The target is a PD-(D/E)XK endonuclease-like domain-containing protein from Bacteroidota.

Target sequence: MDKPNIFQIATKELSQDAFLTWMLKWAAPGQRENDPKLYECARQFVIMLLKESPDFQITSLDAGRQWNNVDVWAEINDDTLLIIEDKKYATEHGNQLDTYREMAQEWCLHPDRNKTWKLVCVYLKTGNEAAKDLAEIKKKHYDTIGRADLVKLFKRHTDV

Starting minibinder: MSKEERRKRRKELLEKAFRKAYRKLVDAFEEVIENEDLSEEEKREEIKKRFQEIKKEYEKVLKQ

This is the structural model for those sequences.
Amino acid sequence: MDKPNIFQIATKELSQDAFLTWMLKWAAPGQRENDPKLYECARQFVIMLLKESPDFQITSLDAGRQWNNVDVWAEINDDTLLIIEDKKYATEHGNQLDTYREMAQEWCLHPDRNKTWKLVCVYLKTGNEAAKDLAEIKKKHYDTIGRADLVKLFKRHTDV
Amino acid sequence: MSKEERRKRRKELLEKAFRKAYRKLVDAFEEVIENEDLSEEEKREEIKKRFQEIKKEYEKVLKQ
Repeated sequence: MDKPNIFQIATKELSQDAFLTWMLKWAAPGQRENDPKLYECARQFVIMLLKESPDFQITSLDAGRQWNNVDVWAEINDDTLLIIEDKKYATEHGNQLDTYREMAQEWCLHPDRNKTWKLVCVYLKTGNEAAKDLAEIKKKHYDTIGRADLVKLFKRHTDV
Repeated sequence: MSKEERRKRRKELLEKAFRKAYRKLVDAFEEVIENEDLSEEEKREEIKKRFQEIKKEYEKVLKQ
């Protein structure tokens, strides 16, 4: 299994989305052989995003960018779809987070899945959000996770 | 030096450069996130700018 290449993921610009996608790709089980430290960092990242226990087992993972305007996605264990968004504010339409969740839910329920997949929606907050805005995001069934929590995790593994 | 030895030394060079780039990406991410003087949009733009600089540095090593 080839190592995730952050610069192939970031064909134009190395954005936050490309970095997060690259980190998720390290959680694929075959990556443990390539870099056990990055694999463990990525596994902890998945556990944080899914709110799973520390002994959660990842049996398969595929991740990407820009699925139907969803910033970052991951298919995990053939039973879970994770989406990550970091833009709360609507265009003129005002419903971007709802639209993404609804499309993701439709995908999870689609007959091609062989079963109903679990959907986990994460909003990646900047820390600038008003409490009212965070409450609205949570009403849309997005878990909120802070970039500071990500930094703490990634720094524990910087000597990889 | 054998062909295999040259390949191994290049792999080690690239691994070191990658680890340095990773540390720089994480440090840049932390510094920008903790800067309370920046708006959400300014944080996104600053992250993008710093990540591009780190990418360019790493690409120089790839071309050696």

Every structure and every change in binding described here comes from computation, not measurement.

Relative to the starting design, would the binder mutations V26D and R44K be expected to raise or lower binding?

Result: Lower it, most likely, and the variant cannot be placed reliably on the target. V26, in the binder's first helix, rests against target F154, K155 and T158, a partly greasy site that probably disfavors a charge. R44, in the second helix, forms a salt bridge with target D86, which lysine may not reproduce. The starting design remains the incumbent, the best so far.

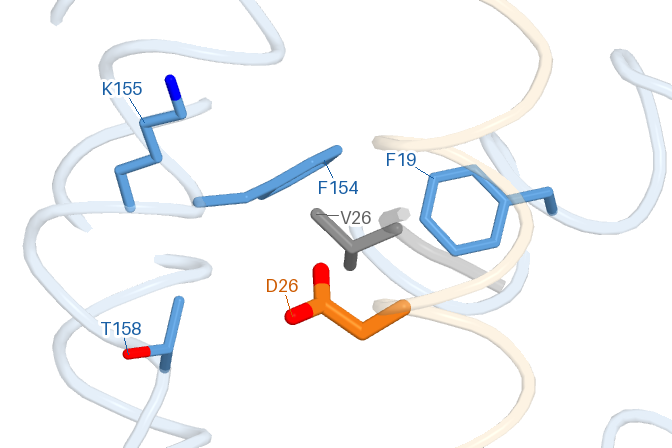
V26D near target F19, F154, K155 and T158, with the old side chain gray, the new one orange and target residues blue. In every panel, a dashed line is a polar contact in that particular model; the text goes by what most predictions agree on, which may be fewer bonds.

Is binding preserved in the F18L, V26L variant?

Result: Preserved and improved, by prediction. In the first helix, L18 trades target W22 and L38 for N5 and F7. L26 keeps target F154 and reaches F19 and V160, suggesting room for a longer hydrophobic side chain. Binder A21 and Y22 also gain contacts near the target's N-terminus. Both mutations carry forward.

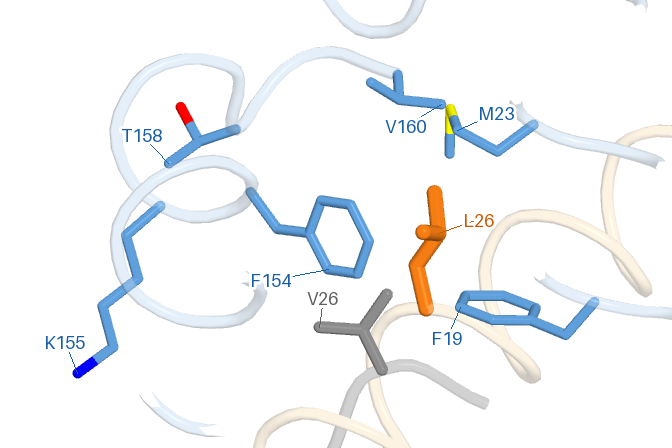
V26L with target F19, M23, F154 and V160.

Does binding survive F29R and I54L intact?

Result: No, it is predicted to weaken sharply, with no dependable bound structure. F29, in the first helix, nestles among target F19, R147, L150, V151 and F154. Arginine would bring a positive charge into mostly hydrophobic surroundings beside target R147. That seems the likelier cause, since binder I54 only grazes target F7.

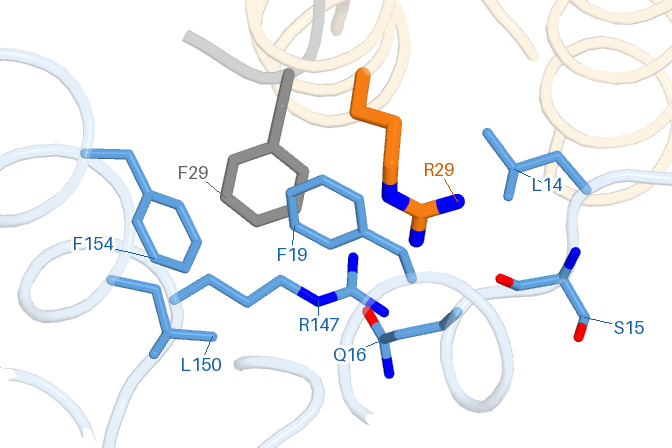
F29R with target Q16, F19, R147, L150 and F154.

Would R19S with F51K be expected to raise or lower binding relative to the incumbent?

Result: Lower it greatly, most likely, and the binding mode becomes uncertain. Serine cannot maintain binder R19's salt bridge to target D35. Lysine puts a charge where F51, in the second helix, covers target L14 and F19. Either could be costly.

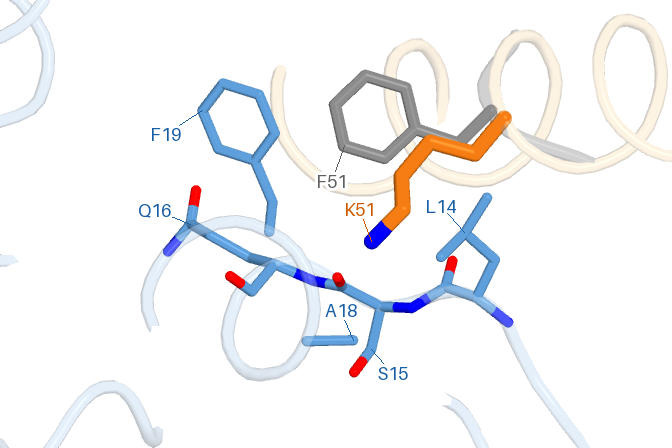
F51K, overlaid on the earlier design's pose, with target L14, Q16 and F19.

Is binding preserved with L25I and K55R?

Result: Preserved and improved, according to the prediction. Binder I25 adds target F7 and F19 to the I6 contact that leucine makes. In the second helix, K55 simply leans on target F7, whereas R55 hydrogen-bonds to the backbone of F7, A10 and K12. Arginine's several donors suit a loop's carbonyls, though the credit cannot be divided. Both mutations carry forward.

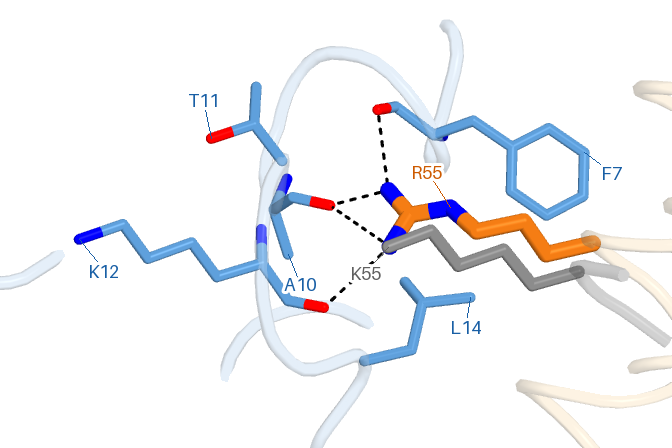
K55R with target F7, A10, T11, K12 and L14.

Does binding survive E15D, R19S, R23Q and E40K intact?

Result: No, modelled binding weakens severely, and no trustworthy pose emerges. Binder E15 hardly reaches target K3, but R19, R23 and E40 form salt bridges with target D35, D159 and R147, respectively. The mutations remove those pairings, and K40 would face a like charge. No single culprit can be identified.

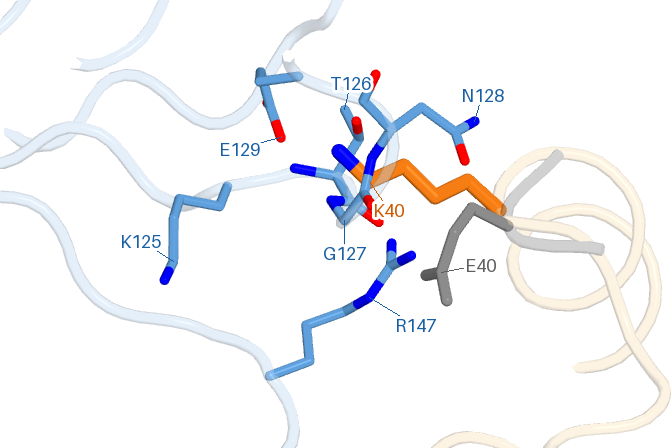
E40K, overlaid on the earlier design's pose, with target T126, G127 and R147.

Would E15Y, E30V, R44H and K48E together be expected to raise or lower binding?

Result: Raise it substantially, most likely. In the first helix, Y15 turns a glancing contact into packing against target K3 and W26, plus a hydrogen bond to D35. V30 adds target F154 to V151 and K155. In the second helix, H44 lies against target K88, giving up arginine's hydrogen bond to D86 but also its possible repulsion from R147. E48 exchanges a salt bridge with target E13 for a hydrogen bond to the L14 backbone. Any of these may contribute, and all carry forward.

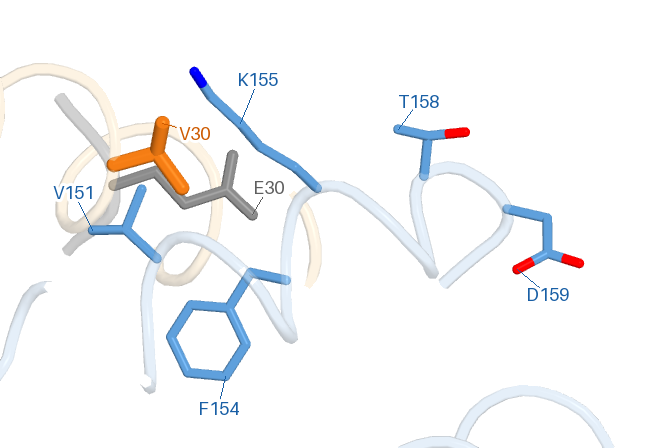
E30V with target V151, F154 and K155.

Is binding preserved in the Y15D, I33V variant?

Result: No, it is predicted to be reduced. Binder D15 gains a salt bridge with target K3 but loses W26 and D35, and nearby binder R19 loses contacts too. V33 keeps isoleucine's partners, target R147 and V151, so losing the aromatic ring is the more plausible explanation.

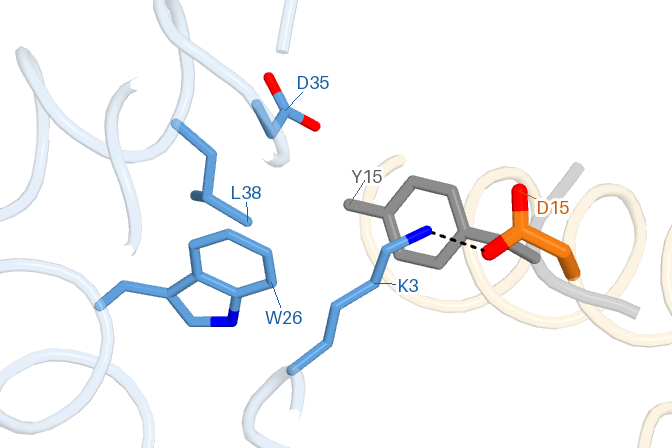
Y15D with target K3, W26, D35 and L38.

Does binding survive L26Q and F51E intact?

Result: No, it is expected to weaken. Binder Q26 retains target F154 but leaves F19 and V160, while E51 retains L14 but leaves F7 and A10. Both put polar groups against hydrophobic surface, which probably repays them poorly for shedding water.

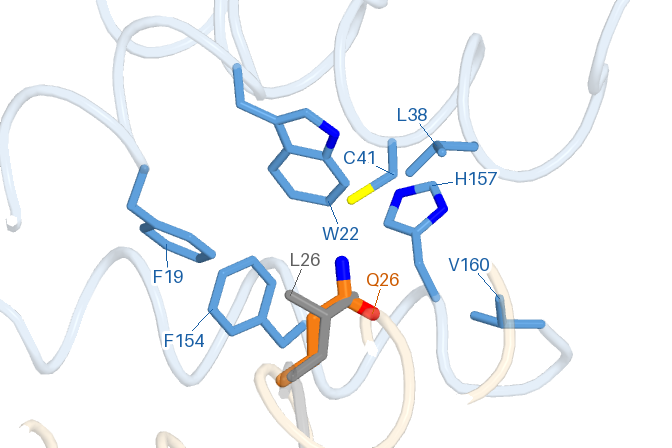
L26Q with target F19, F154 and V160.

Would reverting through I25L and R55K be expected to raise or lower binding?

Result: Neither; it would likely leave binding about the same. Binder L25 shifts from target I6 and F7 to L14 and F19. K55 keeps target F7 and a hydrogen bond to the T11 backbone, but loses the rest of arginine's network. The pair's earlier advantage may depend on the surrounding sequence. The incumbent keeps I25 and R55.

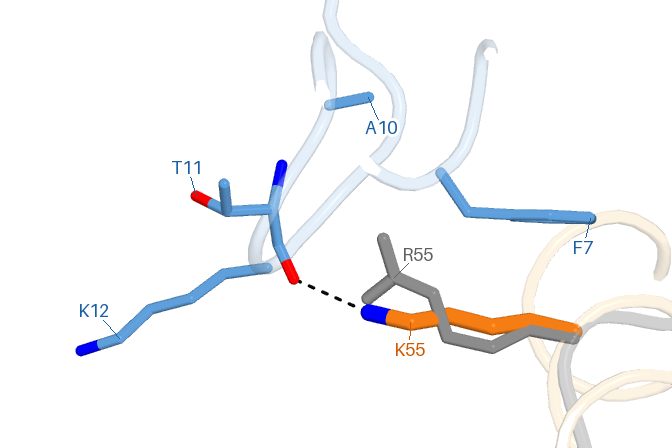
R55K with target F7, A10, T11 and K12.

Is binding preserved with Q52D and R55D?

Result: Yes, essentially preserved in the prediction. Both second-helix positions lose their hydrogen bonds to the target backbone, although D55 still touches target F7 and L14. New contacts from binder I25 and I47 may compensate, but those hydrogen bonds appear dispensable. The incumbent stays.

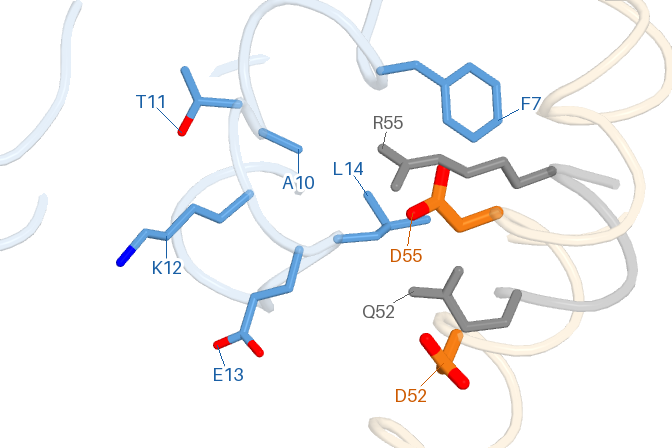
R55D and Q52D with target F7, A10, T11, K12 and L14.

Does binding survive F29Y and E40A intact?

Result: Yes, computed binding is about unchanged. Binder Y29 keeps all of phenylalanine's partners, so the pocket seems to accept a hydroxyl on the ring. A40 loses the salt bridge to target R147 but hydrogen-bonds to it through its own backbone. Neither mutation is adopted here.

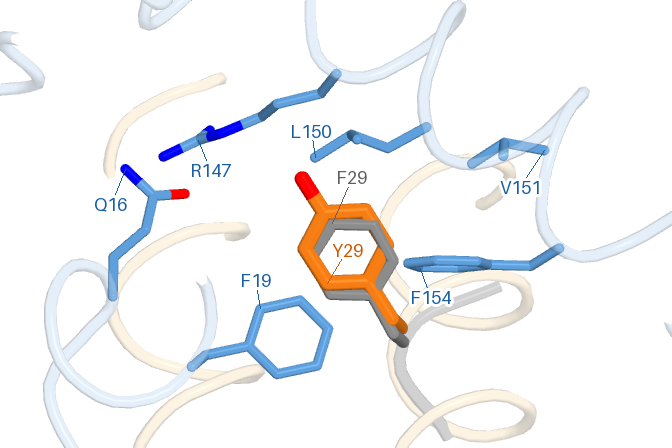
F29Y with target F19, R147, L150, V151 and F154.

Would R10K with Y22N be expected to raise or lower binding?

Result: Neither; binding would likely stay much as it is. Binder position 10 has no lasting target contact either way. N22, in the first helix, still meets target W22 and L38 but loses tyrosine's hydrogen bonds to the P4 and I6 backbone. Binder I25 gains target F19 and W22, perhaps offsetting this. The incumbent stands.

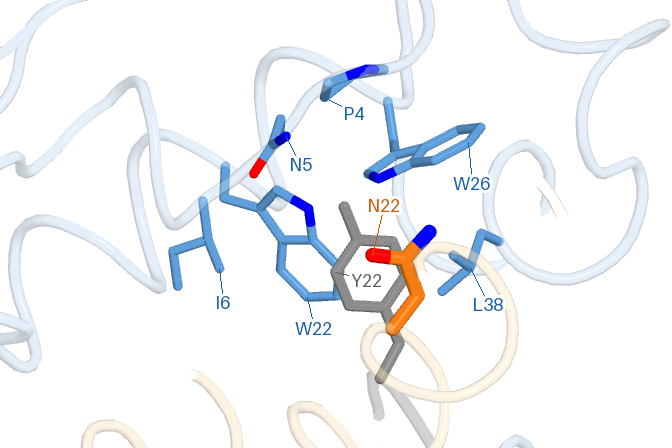
Y22N with target P4, I6, W22 and L38.

Is binding preserved in the Y22L, E48L, F51H, Y58T variant?

Result: No, the predicted reduction is large. Binder L22 keeps the same partners as the tolerated asparagine, and T58 still meets target F7. L48 loses target E13 and the hydrogen bond to L14, while H51 loses F7 and A10. Position 51 is again a suspect, although the losses may be cumulative.

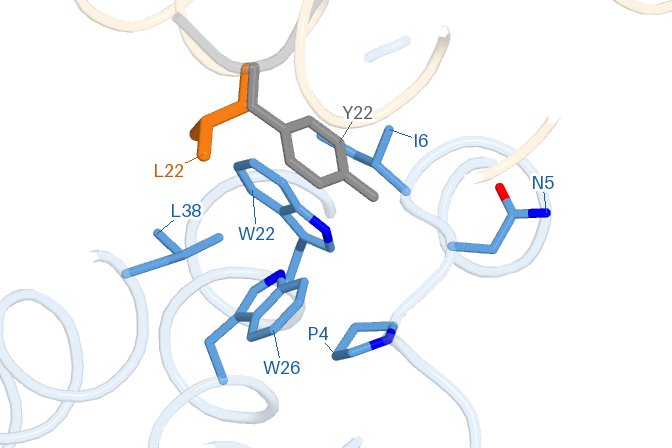
Y22L with target P4, I6, W22 and L38.

Does binding survive F29N and R55T intact?

Result: No, it is expected to weaken greatly. Small, polar binder N29 holds only target F154, abandoning F19, R147, L150 and V151. T55 merely brushes target F7 and L14. Since lysine and aspartate are tolerated at position 55, the vacated pocket is the likelier cause.

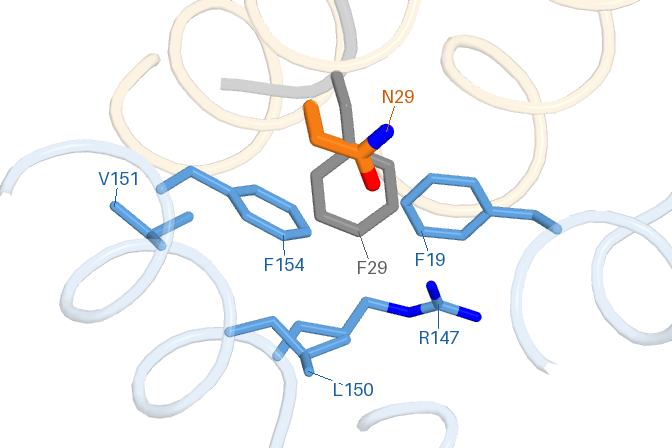
F29N with target F19, R147, L150, V151 and F154.

Would R23L with E40A be expected to raise or lower binding?

Result: Raise it, most likely. In the first helix, R23 hydrogen-bonds to the backbone of target H157, T158 and V160, whereas L23 makes no persistent contact. A40 leaves target R147 and settles against K88. These local changes do not explain the gain, though binder Y22 picks up target N5 and F7, and I25 picks up F19. Both mutations are kept.

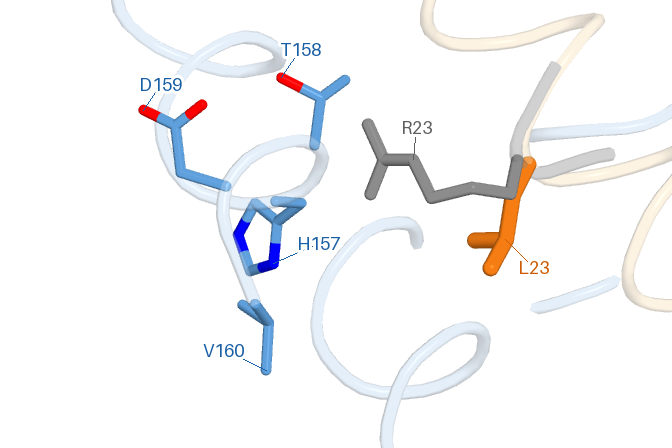
R23L with target H157, T158, D159 and V160.

This variant is the overall best, predicted to bind far better than the starting design: MSKEERRKRRKELLYKALRKAYLKILDAFVEVIENEDLSAEEKHEEIEKRFQEIRKEYEKVLKQ

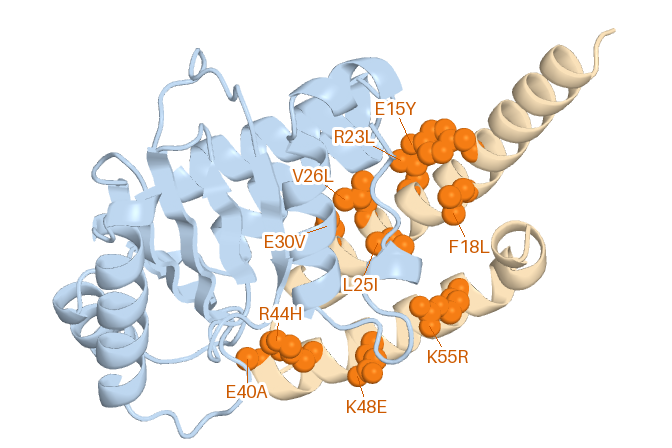
The final complex, with the target pale blue, the binder pale orange and side chains that differ from the start as orange spheres.

The predictions favor a hydrophobic binder face covering target F7, L14, F19 and F154. Binder position 29 suits an aromatic ring, phenylalanine or tyrosine, and position 51 suits phenylalanine. Leucine at 26 is favored, flanked by aliphatic residues at 25, 30 and 33. Every variant with a charged or small polar residue at 26, 29 or 51 fares worse in the models, although each also carries other mutations.

At the edge, the predictions favor tyrosine at binder position 15, against target W26, over aspartate. R19, paired with target D35, is worth keeping, as both variants lacking it fare much worse. H44 and E48 belong to a favorable combination without being individually tested. Positions 22, 52 and 55 tolerate some loss of hydrogen bonds, and position 40 accepts alanine, though lysine beside target R147 is suspect. Overall, predicted binding depends more on covering the target's hydrophobic surface than on accumulating salt bridges and hydrogen bonds.